Target, a bacterial GIY-YIG domain-containing protein: MYFTYILYSLINNQYYIGCTNNLNDRIKRHNSGKVRSTKSYKPWKLVYKEAYNTLSEARKRESQIKSWHKRATIEKLINGLIV

Starting nanobody: QVQLVESGGGLVQPGGSLRLSCAASGSTFSVIASGWYRQAPGKQRELVAHIMNFGLTFYADSVKGRFTISRDNAKNTVYLQMNSLKPEDTAVYYCNERRDDKDDSDYELGPLYSSWGQGTQVTVSS

The two are predicted to dock like this:
Amino acid sequence: MYFTYILYSLINNQYYIGCTNNLNDRIKRHNSGKVRSTKSYKPWKLVYKEAYNTLSEARKRESQIKSWHKRATIEKLINGLIV
Amino acid sequence: QVQLVESGGGLVQPGGSLRLSCAASGSTFSVIASGWYRQAPGKQRELVAHIMNFGLTFYADSVKGRFTISRDNAKNTVYLQMNSLKPEDTAVYYCNERRDDKDDSDYELGPLYSSWGQGTQVTVSS
């Protein structure tokens, strides 16, 4: 089982989009400072996830969400207003 | 150029309740998030409660189950309901708002503007 997920920084209100096969472990890595792109703005909170059978599907969704480049669109997804 | 005004602080006995209010004025920009922070003498300012513009909330472990943050968008006001107050909750409480001056900010950018209130004293003592 693979996840596409969104984290939210309590420090600067930034979003991070990623994918993983072990969501709990990956969030711990973000919050322990082991991920370069996110260590400066920990703590991070999980605010959205989607499950997929394959890594390829999760990666494709991750890229799609990143391509939106808009806070408002990300927030609509989190709040269940778009797919 | 947001002005934040806190109210509702005061002296209260242990086990009592207070409701803090934070009224915002002077801004036409979208609110990203609001929060309550507190600072006791000789300590660093700490996050107490945080609310995102669509209602998702987060709390410090020390206040979970006792404090509730909420926002009334029509009044541009954020509240902190504080129940079961303890002497350890004694601090100056500050509200904070994060605002974006554009509709379509990149999702990885932090808010461009942060505003703080002047603070309201909460004292929990006999």

The site spans target strand residues Tyr8, Asn13 to Tyr15, Ile17, Lys45 and Val47, loop residues Leu10 to Asn12, His69 and Lys70, and helical residues including Arg71, Glu75 and Ile78. Numbering is sequential along each chain, not by an antibody scheme. Every structure and binding effect here is computed, not measured. Replacements are always in the nanobody, and the parent is the best design so far.

## Mutant 1

What do Phe54→Thr and Glu108→Thr do? Phe54 in CDR2 packs against target Glu75, Ile78 and Asn79, while the backbone of Glu108 in CDR3 hydrogen-bonds to target Gln14.

Predicted affinity falls, and no reliable pose emerges. Threonine may be too small to replace the ring, though either replacement could be responsible.

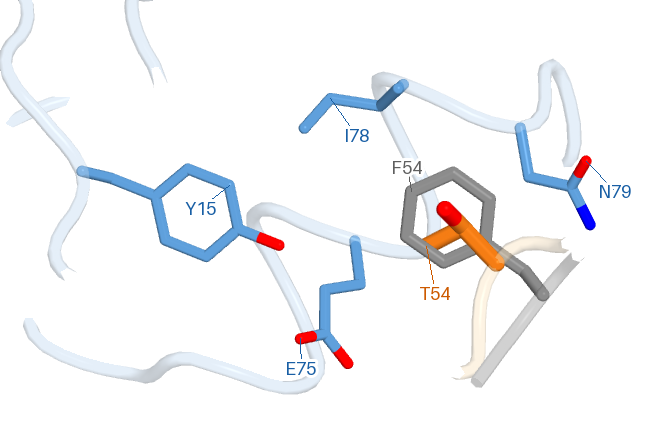
Phe54→Thr overlaid on the parent's pose near target Glu75, Ile78 and Asn79, with the old side chain gray, the new orange and the target blue. Here and below, any dashes link polar atoms that lie close in one sampled model; the discussion ignores those that don't recur across predictions.

## Mutant 2

How does Ser30→Arg with Ser105→Thr fare? Ser30 in CDR1 has no lasting target contact, and Ser105 in CDR3 shares a backbone hydrogen bond with target Arg71.

The pair is predicted to boost binding and becomes the parent. Thr105 keeps that bond, and Arg30 forms a salt bridge with target Glu75, a plausible but unisolated source of the gain.

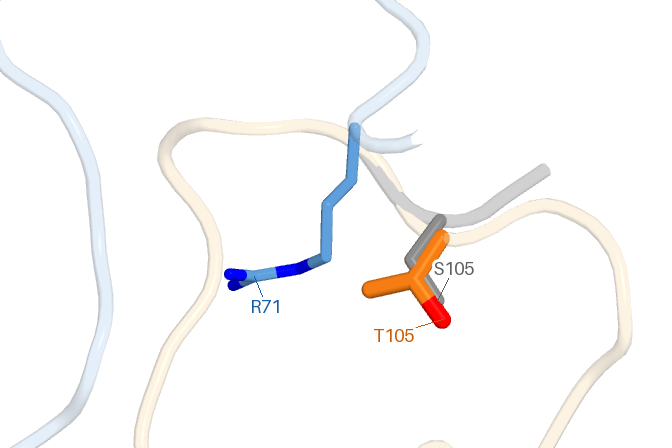
Ser105→Thr beside target Arg71.

## Mutant 3

What follows from Leu112→Ser in CDR3, where leucine rests against target Asn13 and Arg71?

The mutant underperforms in silico. Serine loses both contacts, and a new hydrogen bond from nanobody Asn53 to target Glu75 does not compensate. Nonpolar bulk may help seat the loop.

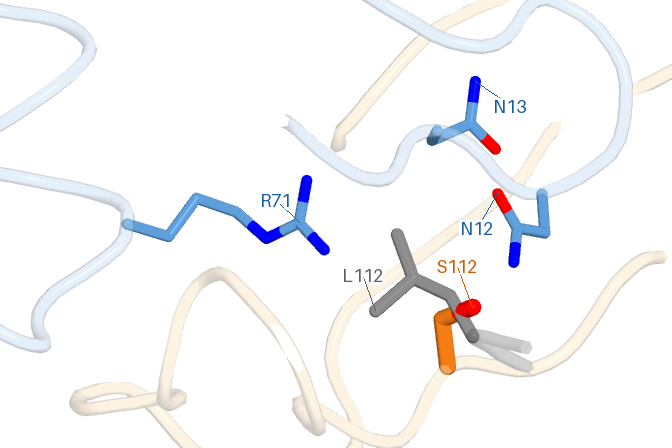
Leu112→Ser near target Asn13 and Arg71.

## Mutant 4

What about Phe58→Leu with Asp106→Gly? Phe58 in CDR2 lies against target Tyr8, Leu10 and Lys45; Asp106 in CDR3 grazes target His69 and Arg71.

Predicted affinity falls steeply, leaving the pose uncertain. Leucine may cover the patch poorly, or glycine may loosen CDR3.

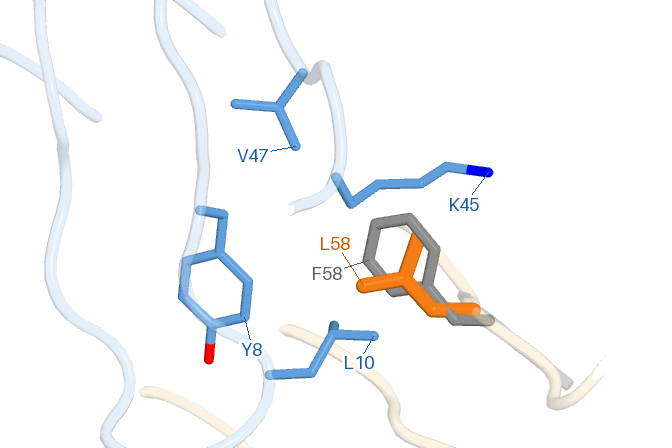
Phe58→Leu with target Tyr8, Leu10, Lys45 and Val47.

## Mutant 5

How does Leu109→Asn behave, at a CDR3 position whose backbone hydrogen-bonds to target Arg71?

It is predicted to bind better and is carried forward. The bond persists, so contacts do not explain the gain. A polar side chain may suit a solvent-exposed spot.

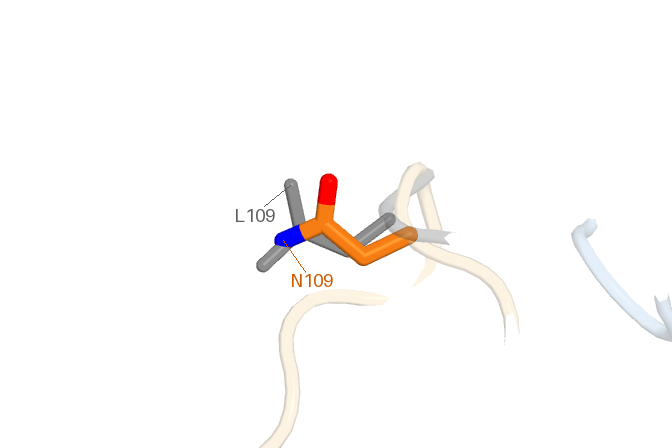
Leu109→Asn, with no target residue near enough to draw.

## Mutant 6

What happens with Phe54→Arg and Thr105→Glu? Phe54 covers target Glu75, Ile78 and Asn79, and Thr105 bonds backbone to backbone with target Arg71.

The pair is predicted to diminish binding greatly, with no dependable pose. Although both new charges have opposite charges nearby, burying them may be costly. As in mutant 1, losing the ring is one suspect.

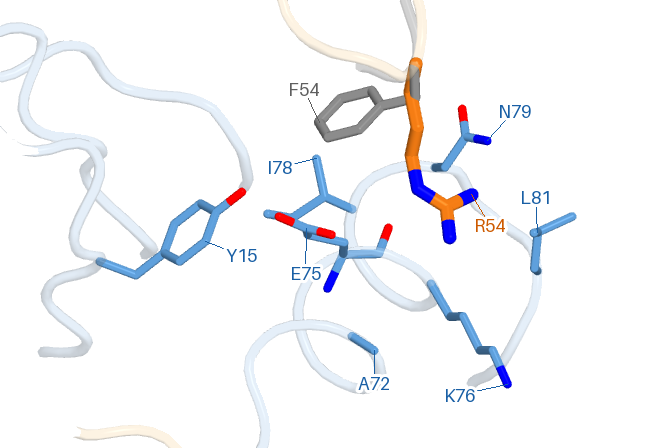
Phe54→Arg overlaid on the parent's pose near target Glu75, Ile78 and Asn79.

## Mutant 7

What does Met52→Leu do in CDR2, where methionine touches target Tyr8 and Tyr15?

Predicted affinity holds about level, and the parent stays. Leucine keeps only Tyr8, while nanobody Phe58 picks up target Val47. Either hydrophobic side chain seems adequate.

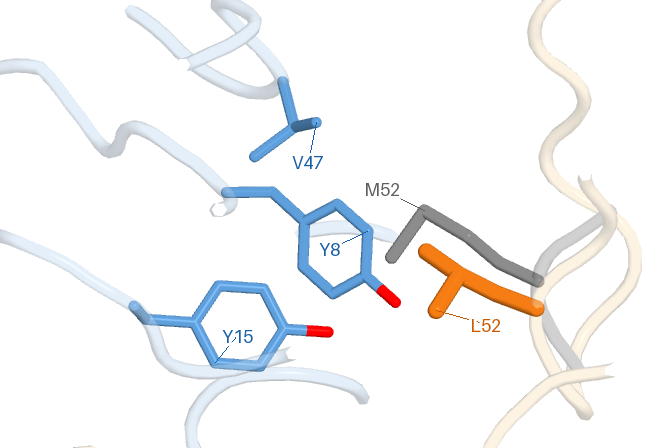
Met52→Leu among target Tyr8, Tyr15 and Val47.

## Mutant 8

And Ile32→Leu in CDR1, where isoleucine brushes target Asn13 and Arg71?

It performs much like the parent in silico and is not kept. Leucine packs against Arg71, and nanobody Arg98 and Pro111 gain contacts with target Leu10 and Asn12. Nanobody Arg30 also nears the like-charged Arg71, perhaps offsetting these gains.

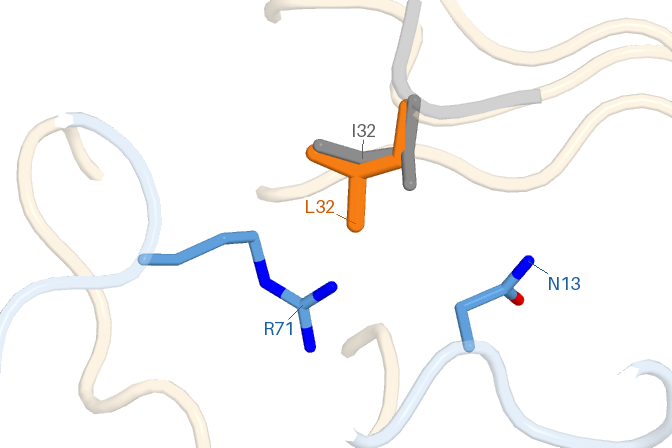
Ile32→Leu beside target Asn13 and Arg71.

## Mutant 9

What comes of Arg30→Asn with Phe58→Ile? Arg30 pairs with target Glu75, and Phe58 contacts target Leu10 and Lys45.

The mutant is predicted to bind far worse, and its placement is unreliable. Asparagine cannot form a salt bridge and isoleucine lacks a flat ring; either loss could matter.

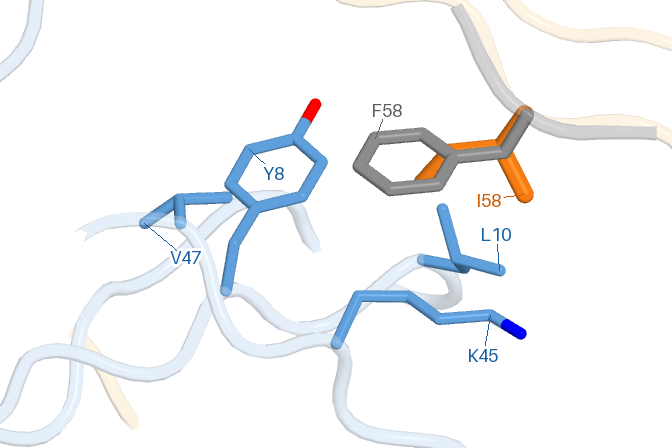
Phe58→Ile overlaid on the parent's pose near target Tyr8, Leu10 and Lys45.

## Mutant 10

How do Asn53→Glu and Asp104→Gly fare? Asn53 in CDR2 skims target Glu75, while Asp104 in CDR3 leans on target Lys70.

Predicted affinity falls sharply, with no trustworthy pose. Glu53 may repel Glu75, and glycine removes an acidic side chain beside Lys70.

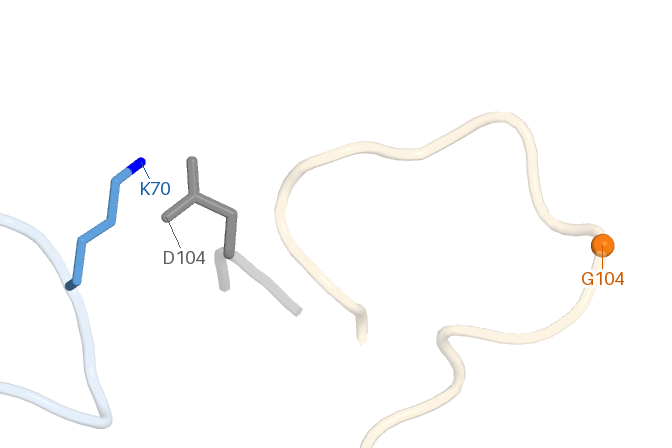
Asp104→Gly overlaid on the parent's pose beside target Lys70.

## Mutant 11

What is the effect of Tyr107→Ile with Gly110→Arg in CDR3? Tyr107 makes backbone hydrogen bonds with target Tyr15 and His69 and packs against them, Ile17, Lys66 and Ile74. Gly110 lightly touches target Asn12, Gln14 and Arg71.

The mutant badly underperforms in silico. Ile107 meets only target Lys70 and Arg71, Arg110 finds no stable partner, and nanobody Asn109 loses its bond to Arg71. The loop probably shifts, through an emptied pocket, crowding at 110, or both.

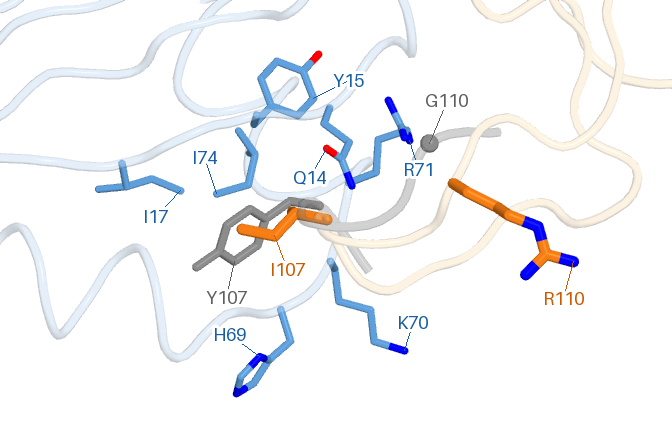
Tyr107→Ile and Gly110→Arg near target Tyr15, Ile17, His69 and Arg71.

## Mutant 12

What does Asn53→Tyr do, given asparagine's marginal contact with target Glu75?

Predicted binding is essentially unchanged, so the parent stays. Tyrosine makes no lasting contact, suggesting room here for an uncharged side chain that contributes little.

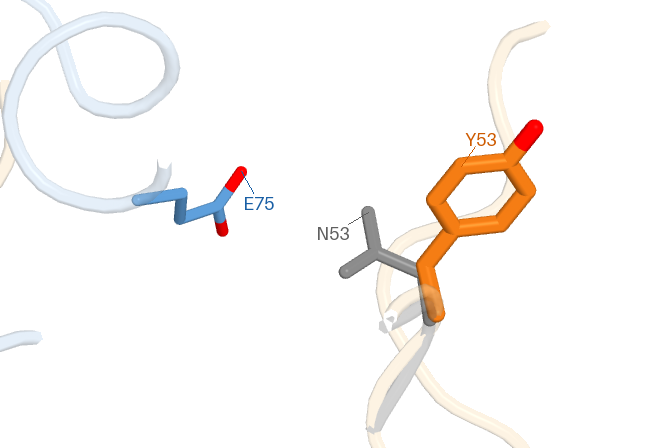
Asn53→Tyr near target Glu75.

## Mutant 13

What about Glu108→Arg with Leu112→Ile? Glu108 now only grazes target Gln14 and Tyr15, and Leu112 has no persistent contact in this parent.

The mutant outperforms the parent in silico and replaces it. Arg108 adds just a light touch on target His69, Ile112 makes no stable contact, and nanobody Arg30 sits near target Arg71. These contacts do not explain the gain; the acidic CDR3 may settle differently.

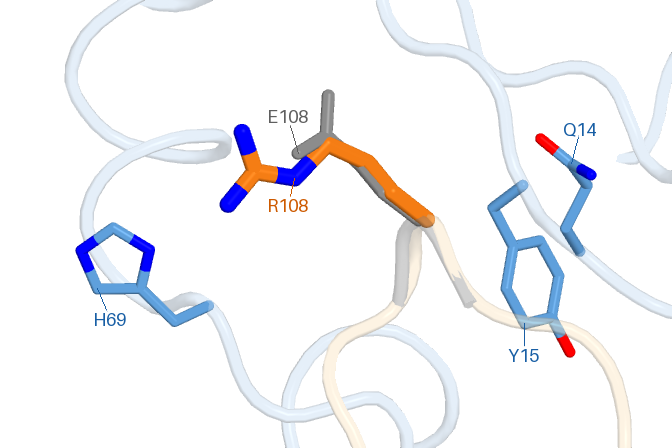
Glu108→Arg near target Gln14, Tyr15 and His69.

## Mutant 14

How does Ile32→Val with Arg98→Ala behave? Ile32 packs against target Asn13 and Arg71. Arg98 in CDR3 hydrogen-bonds to the target's Ile11 backbone and to Asn13, against which it also packs.

The pair is predicted to diminish binding. Both smaller residues merely brush the target, though nanobody Tyr107 gains contact with Arg71. The lost hydrogen bonds are a likely cause.

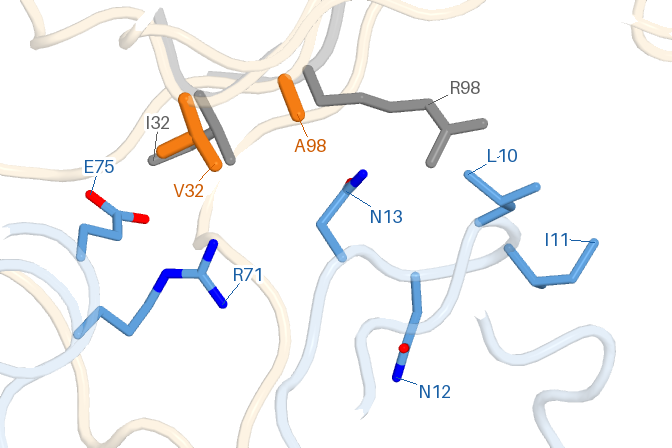
Arg98→Ala and Ile32→Val near target Ile11, Asn13 and Arg71.

## Mutant 15

What if Ile32→Val comes with Asp100→Ala? Ile32 meets target Asn13 and Arg71, whereas Asp100 in CDR3 has no regular target partner.

Predicted affinity falls. Val32 keeps only Asn13, and Ala100 stays unengaged. Nanobody Asn109 loses its bond to Arg71, and Ile112 replaces Pro111 against Asn13, hinting that Asp100 may help shape the loop.

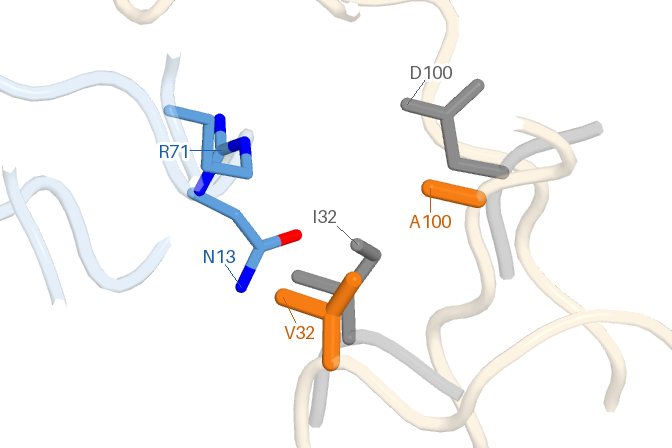
Ile32→Val and Asp100→Ala, with target Asn13 and Arg71.

## Mutant 16

What do Arg108→Gln and Gly110→Ala do? Arg108 skims target Gln14, Tyr15 and His69, and Gly110 skims target Asn12, Gln14 and Arg71.

The mutant is predicted to bind much worse. Both new residues hydrogen-bond to Gln14 through their backbones, but nanobody Phe58, Asn109 and Pro111 lose target Tyr8, Arg71 and Asn13, respectively. The turn may need glycine, although neither replacement is tested alone.

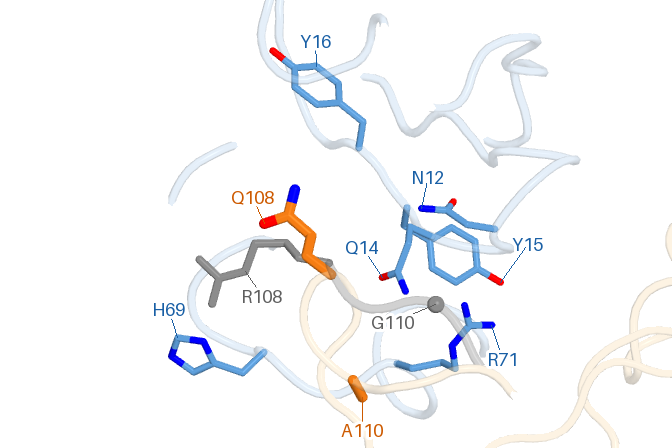
Arg108→Gln and Gly110→Ala near target Gln14, Tyr15 and Arg71.

## Mutant 17

What does Arg98→Ala do alone, given arginine's hydrogen bonds to target Ile11 and Asn13?

It underperforms in silico. Alanine scarcely reaches Asn13 and cannot make either bond, which points to a real role for the long polar side chain in the model.

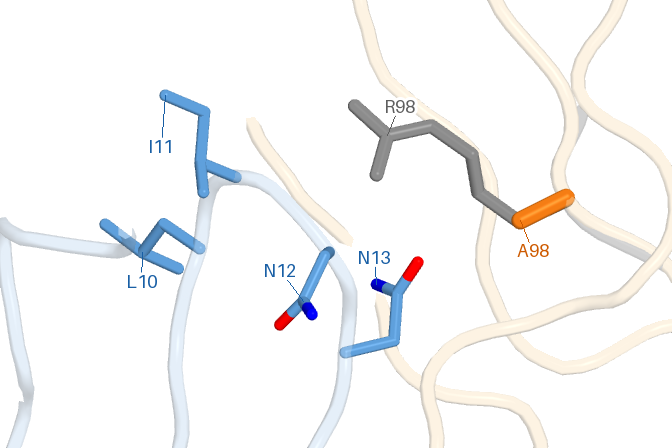
Arg98→Ala beside target Ile11 and Asn13.

## Mutant 18

And Ile32→Val alone, where isoleucine packs against target Asn13 and Arg71?

Predicted affinity barely moves, and the parent stays. Valine just brushes target Arg71 and Glu75, while nanobody Thr105 and Tyr107 gain packing on Arg71, perhaps compensating. The losses in mutants 14 and 15 therefore probably owe more to Arg98→Ala and Asp100→Ala.

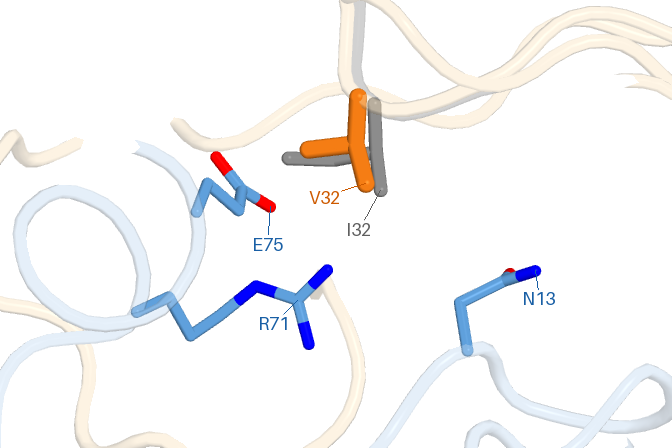
Ile32→Val near target Asn13, Arg71 and Glu75.

## What the target wants

The best design is mutant 13, carrying Ser30→Arg, Ser105→Thr, Glu108→Arg, Leu109→Asn and Leu112→Ile. It is predicted to bind far better than the start, with a confidently modelled interface.

Final nanobody: QVQLVESGGGLVQPGGSLRLSCAASGSTFRVIASGWYRQAPGKQRELVAHIMNFGLTFYADSVKGRFTISRDNAKNTVYLQMNSLKPEDTAVYYCNERRDDKDDTDYRNGPIYSSWGQGTQVTVSS

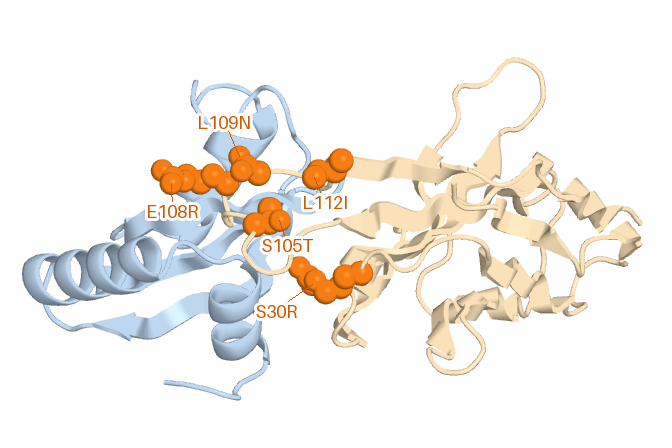
The final complex, with the target pale blue, the nanobody pale orange and side chains differing from the start as orange spheres.

The predictions favor aromatic nanobody residues on three target patches: Phe54 on Glu75, Ile78 and Asn79; Phe58 on Tyr8, Leu10 and Lys45; and Tyr107 among Tyr15, Ile17, His69 and Ile74. Each ring is replaced only alongside another change, so its importance is inferred. Nanobody His50 also hydrogen-bonds to target Tyr8 but goes untested.

Single replacements support arginine at nanobody position 98, asparagine over leucine at 109, and nonpolar bulk over serine at 112. Paired ones suggest arginine at 30, facing target Glu75, and a CDR3 that keeps its backbone bonds from 105 and 109 to target Arg71. Positions 32 and 52 tolerate similar hydrophobic residues, and 53 accepts tyrosine.

More tentatively, the predictions favor avoiding an acid at 53, any side chain at 110, and the loss of CDR3 aspartates 100, 104 and 106, even where they hardly meet the target.